The site on aminodeoxychorismate lyase poses a problem of mixed chemistry: a proline-rich loop and hydrophobic side chains lie among both acidic and basic residues. A nanobody must cover the nonpolar surface without burying charges that lack partners.

Target sequence: MTRRIELNGDPLGPDAFVAGMTSYGHFTAMQVRDGRVRGLAYHLERLATSTRLLFGTDLDVDLVRSYVRRAIAGEPELSVRVLVLTRSFAEPMTPEILVRTLPPHPPEPAPLRLGTVRYQRDLPQVKHLGTFGLIYHARQAELAGYDDALFVDPAGRISEASVWNAGFLAGDTVVWPEAAVLPGITMLVQKEALRRLGVPQETREVRPADLRGFDAMFVTNSETPGRAVASVDDLVLPPADRAVELLAKAYETVPWDEI

Starting nanobody: EVQLVESGGGLVQPGGSLRLSCAASGFFDRRVTISWVRQAPGKGLEWIGRINQNGHTAYNPSLKSLVTISRDNSKNTLYLQMNSLRAEDTATYYCARYGHGFYDDIEIWGQGTTVTVSS

Backbone model:
């Protein structure tokens, strides 16, 4: 059994449940293989930056690494969540590290059907535990016949989906949406890998009306280097096979970092 | 406690068909999204497809012509129909509830059922 939950390296105590219920914290998700992950530095920097923003204190990233190694316990393949939370809001807030291990999840290659919704996450640069809006809108999209929700911000720009960064292909150019989004670790490593392969990239505003002008739409997250989007609302998009293959090729060049 | 139990595996000849079942027990909301996943000997996990709470399905494109997922809410059971089976379809087949990203807090896997396609 590969499921473990450890708080600061120890079994979970009763006060951790209460801290989790506040939803005041942040996390990252890792796909771990043989004690390694792609984009470790990005993961650690995002955890550190979000800890300073939410708690006003520094995160000891060496402790994060040691707790993740302990929780892996030599398992060759895992999904890992690292949560940073606190059991007390008294200043100064002490960041506490909760590590959760899960079985590895296979990628889901089926193209997504997305339904647009006007929604903007609070603090979109943070992968925070305030996931109510993500869950709510994803569920409403499913009930309406879609696979997930695609968020359109107050300015009318496409930003992100419930658990995905979005991207587009225009000719040979990868286009990333210019909006307030989570800087997803897979998006960051893909931008770096595509640059190494000489693939042209742009960041620009993308609106639902612009979708007809793209050759493909795709999404990324920690489990998926690139996944096709088949449709947005009633608009059927071109097949994204070339985009997905390009992203898979780029992703394979990303080094595995020892945790 | 909620459990998922797969059944219907066994030996089948190439070209044959087989229907696997995934029965849920306990206080399980039959209307949640469930996936079928398989693991061939010595290989990693491969996602087959899923059925969401509206009955809407999605399939791995490499398998979509060979498989059909359905749900019988009156029996609290999901099915995986497989057709035109080949030796490479030999695997342990699981039904599972898991999330991607924020939905993975409640993750349930069955014990699996083994399908052998003998050439």

Numbering runs sequentially along each chain and follows no antibody scheme. All structures and binding effects here are computed predictions rather than experimental measurements.

## Mutant 1

The predicted outcome of R50Y/H56Y/F102M/Y103M is a large loss of binding relative to the starting design. Originally, R50 in the binder's CDR2 forms salt bridges with target E108 and D147, and binder H56 hydrogen-bonds to target R113. In CDR3, F102 and Y103 cover the hydrophobic patch around target I135. The mutant cannot be placed reliably, so lost charge pairing and aromatic packing are only plausible causes.

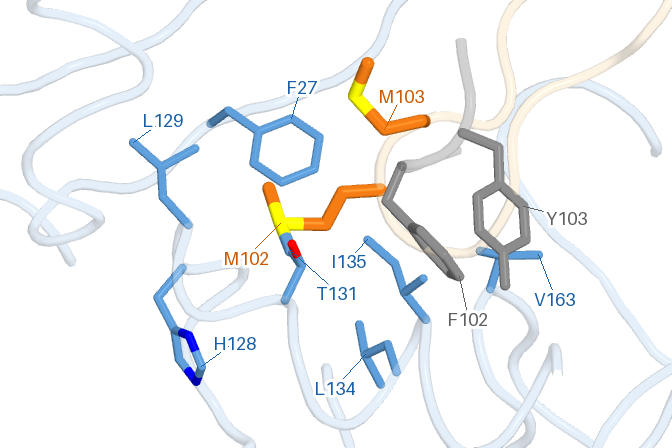
F102M/Y103M near target T131, I135 and V163, with old side chains gray, new ones orange and target residues blue. Each close-up shows one of several predicted models, with close polar atoms joined by dashes; the discussion ignores those that don't recur across predictions.

## Mutant 2

The N54K/H56E/G99A/E107L variant, set against the running best, is predicted to be a far weaker binder. Before the edits, binder N54 hydrogen-bonds to the backbone of target E142 and L143, and CDR3 residue E107 to target H105. Leucine cannot form such side-chain bonds, but no dependable pose emerges to show which edit matters. The starting design stays.

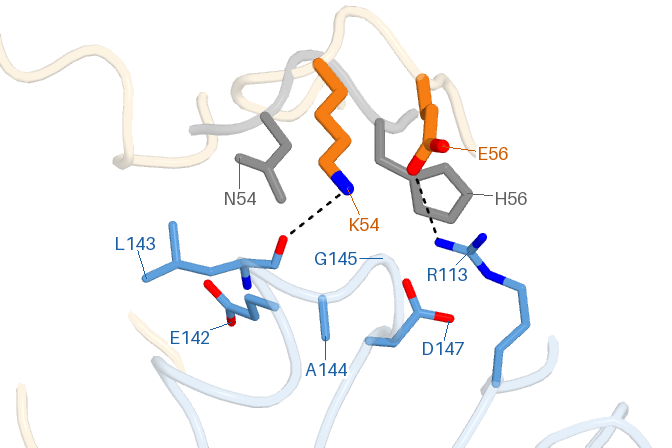
N54K/H56E beside target R113, E142 and L143.

## Mutant 3

The modelled interface of Q53F/G99D/F102D/D104Q is better than that of the running best. In CDR3, D99 adds a salt bridge to target R81, while D102 trades some hydrophobic packing for another with target K127. Binder Q104 lies against target L83 and hydrogen-bonds to target R100, which the aspartate only grazed. Binder F53 retains the contact with target L143. Better pairing with basic residues probably contributes, and all four edits carry forward.

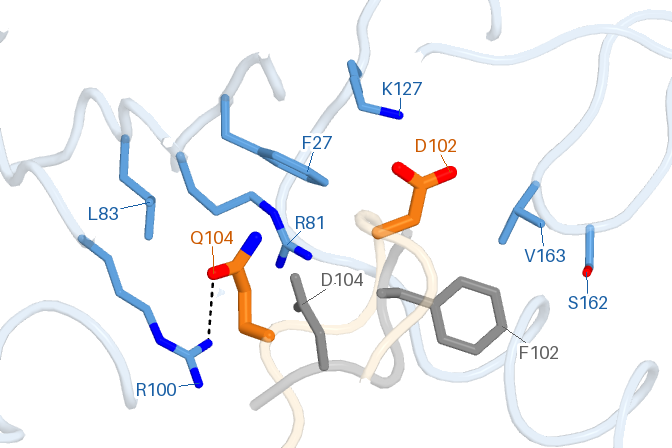
F102D/D104Q among target F27, L83, R100 and K127.

## Mutant 4

For this binder, D102R/D105S is predicted to be roughly binding-neutral. Binder R102 exchanges the salt bridge to target K127 for one to target D148 and rests on the hydrophobic patch, suggesting that either charge can find a partner here. Binder S105 keeps the backbone hydrogen bond to target R100. Neither edit is retained.

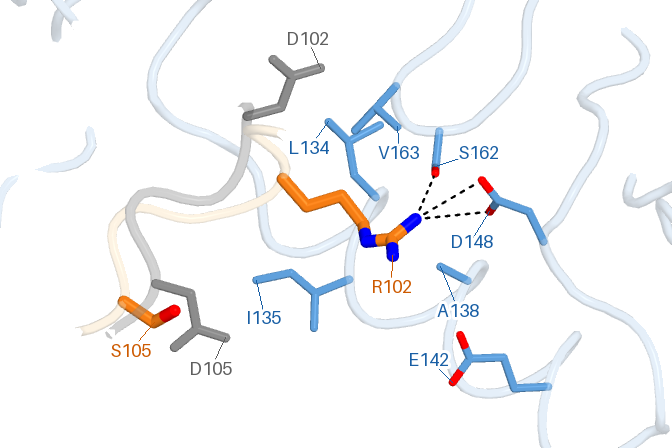
D102R/D105S with target I135, D148 and S162.

## Mutant 5

The computed outcome of D99E/D102E/Y103P is no real change in binding. The longer glutamates lose the salt bridges to target R81 and K127. Binder P103 leaves the tyrosine's patch for target F27, L83 and L129, while binder Q104 reaches the backbone of target G20 and T22. Gains and losses may cancel, and mutant 3 remains the running best.

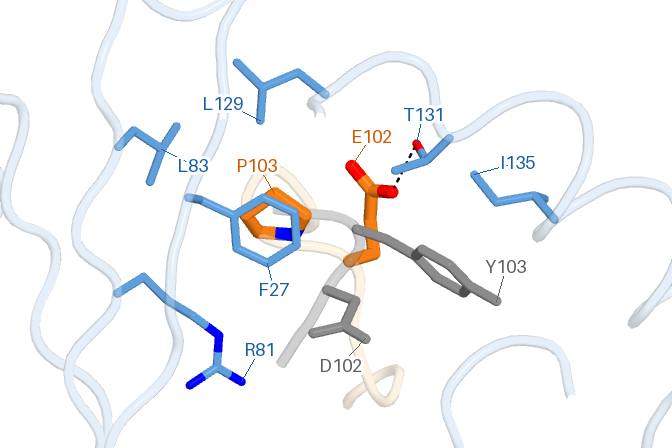
Y103P/D102E near target F27, L83 and T131, with the old binder superimposed on the new pose.

## Mutant 6

Set against the running best, Y98L/E107Y is a weaker binder in the prediction. In CDR3, L98 still touches target H105 but lacks the tyrosine's hydrogen bond to target E108. Binder Y107 adds packing on target P103 but loses the bond to target H105. Binder W47 and H100 also stop bonding to target E108, suggesting a disturbed polar network along this loop. The edits are dropped.

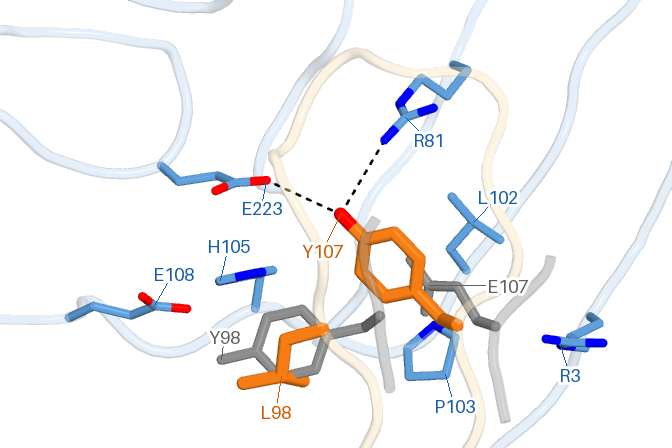
E107Y/Y98L along target P103, H105 and E108.

## Mutant 7

The predicted interface of S35R/Y103F is about equal to that of the running best. In CDR1, R35 forms a salt bridge with target E108, which serine scarcely reached, but binder H100 loses its bond to that glutamate. Binder F103 preserves the ring's packing without the hydrogen bond to target S162. Polar contacts seem to be exchanged with little net benefit, and neither edit is kept.

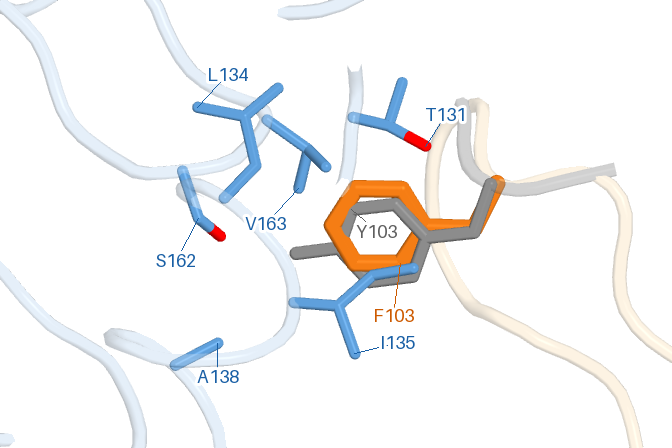
Y103F beside target L134, I135, S162 and V163.

## Mutant 8

For this binder, Y98H/Y103F is expected to hinder binding. The smaller binder H98 only brushes target H105 and E108. The pose shifts, binder F103 moves to target F27, and binder R50 loses its salt bridge to target D147. Because mutant 7 tolerates Y103F, Y98H is the likelier cause, though it is not tested alone. Mutant 3 stands.

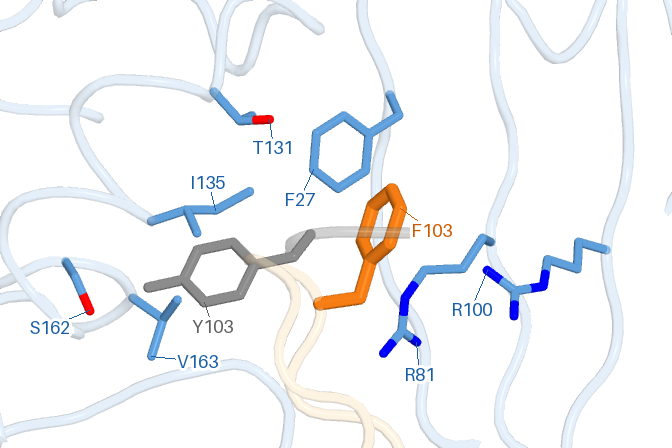
Y103F with target F27, I135 and V163.

## Mutant 9

The modelled outcome of R50S/D105L/I108R is a large loss of binding. Binder S50 has no lasting contact where arginine bridged target E108 and D147. Binder L105 keeps its backbone bond and adds packing on target I135, while binder position 108 stays peripheral. As in mutant 1, removing R50 is a likely cause. The edits are discarded.

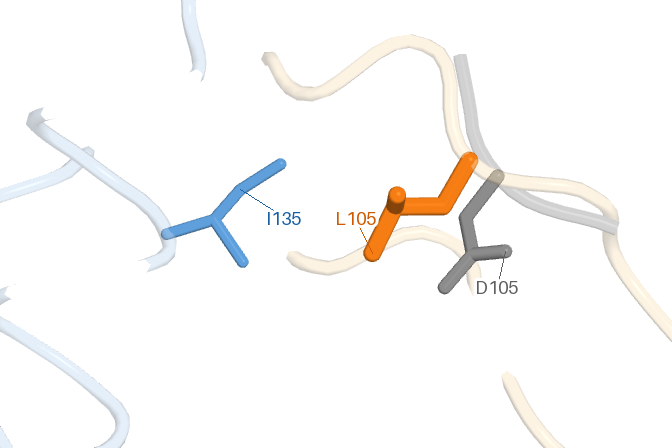
D105L next to target I135.

## Mutant 10

The R31S/N54V/H56R variant is predicted to bind more strongly than the running best. Binder V54 replaces a hydrogen bond to the target E142 backbone with packing against target L143. Binder R56 contacts target G145 more closely than histidine did, despite the nearby like charge of target R113. In CDR1, S31 only skims target R139, on which binder F53 now rests. Improved nonpolar contact with this target helix may explain the gain, and all three edits carry forward.

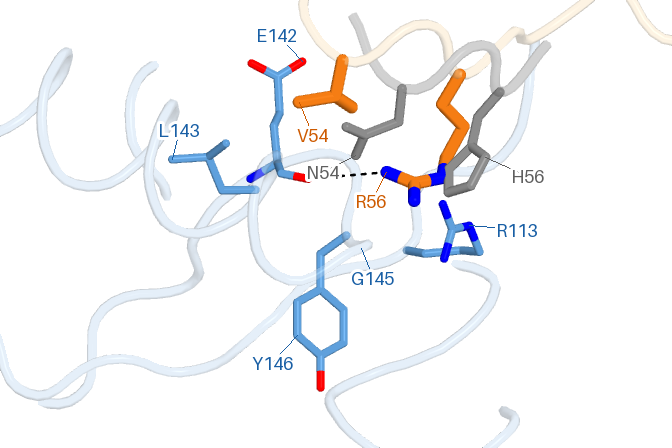
H56R/N54V near target R113, L143 and G145.

## Mutant 11

The computed interface of F53E/Y98Q/H100Y/E107T is far worse than that of the running best. Binder E53 gives up the ring's packing on target R139, E142 and L143, and binder Q98 and T107 lose hold of target H105. The pose shifts, with binder Y100 contacting target I135 and E142 instead of target E223. Several anchors apparently fail together, so mutant 10 stays.

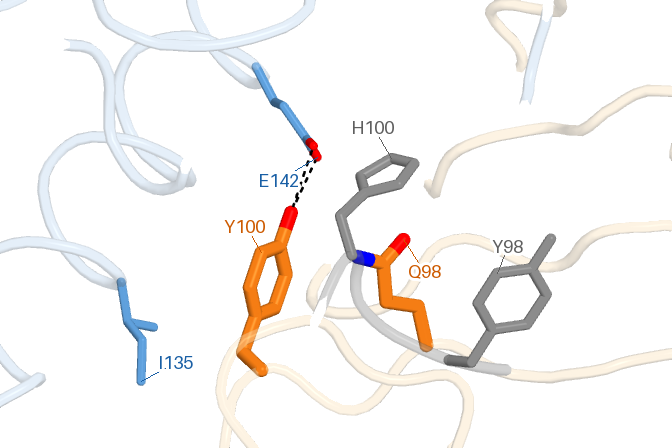
H100Y/Y98Q with target I135 and E142, the old binder overlaid on the new pose.

## Mutant 12

For this binder, D29L/Y103P is predicted to help binding. Binder P103 leaves the patch around target I135 to sit against target F27, and its backbone bonds to target R100. Binder Q104 again reaches the backbone of target G20 and T22, although binder D102 loses its salt bridge. Proline may favor a different loop shape, whose benefit the other edits in mutant 5 could have masked. Binder position 29 has no stable contact before or after, so contacts cannot explain any contribution from it. Both edits carry forward.

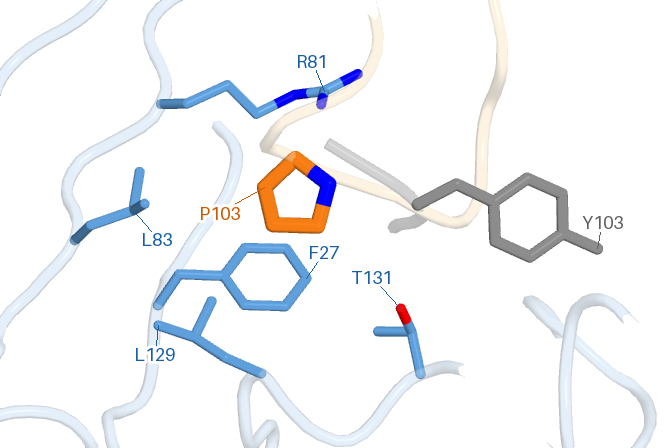
Y103P near target F27, R81 and L83, with the old binder laid over the new pose.

## Mutant 13

The expected outcome of Y98F/H100K/D105A is no real change in binding. Binder F98 still lies on target H105, and binder A105 retains the backbone bond to target R100. Hydrogen bonds from binder Y98 to target E108 and from binder H100 to target E108 and E223 disappear. Alongside the leucine, histidine and glutamine variants, this suggests that position 98 depends more on its six-membered ring than its hydroxyl. The edits are not adopted.

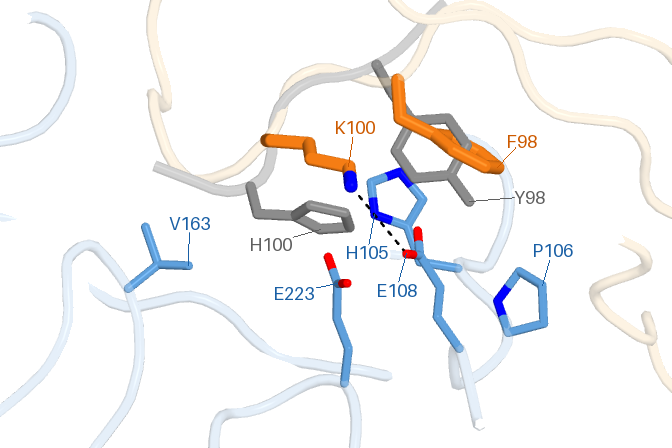
Y98F/H100K among target H105, E108 and E223.

## Mutant 14

Against the running best, V54I/R56I/P103E is modelled as a weaker binder. Binder I54 keeps contact with target L143, but binder I56 largely withdraws from target R113 and G145. Binder E103 gains salt bridges to target R81 and R100, while the packing on target F27 and the bonds from binder Q104 to the target backbone vanish. The new charge pairs apparently do not compensate, and the edits are dropped.

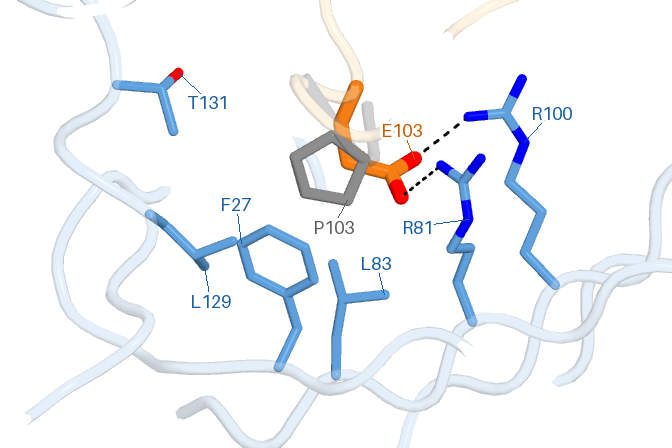
P103E with target F27, R81 and R100.

## Final design

Mutant 12 is the overall best, with far better predicted binding than the start. It carries D29L/R31S/Q53F/N54V/H56R/G99D/F102D/Y103P/D104Q.

Final sequence: EVQLVESGGGLVQPGGSLRLSCAASGFFLRSVTISWVRQAPGKGLEWIGRINFVGRTAYNPSLKSLVTISRDNSKNTLYLQMNSLRAEDTATYYCARYDHGDPQDIEIWGQGTTVTVSS

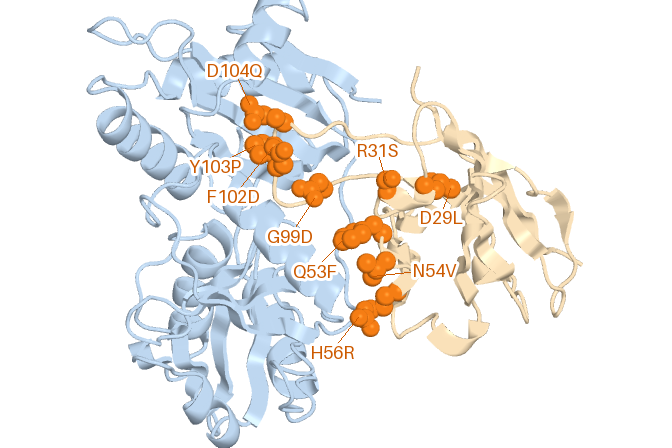
The final complex, with the target pale blue, the binder pale orange and side chains that differ from the start as orange spheres.

Because edits come in groups, preferences at single positions are inferences. The predictions favor a binder whose framework residues V37, L45, W47 and P61 cover the target's proline-rich loop, with tyrosine or phenylalanine at binder position 98 and glutamate at 107 holding target H105. In CDR2 they favor R50 paired with target D147, hydrophobic side chains at 53 and 54 against target L143, and arginine at 56. In CDR3 they favor aspartate at 99, proline at 103 against target F27, and glutamine at 104, while 102 and 105 tolerate varied side chains.

The predictions argue against replacing binder R50 or E107, removing the six-membered ring at binder position 98, or adding salt bridges at the expense of existing packing and backbone hydrogen bonds.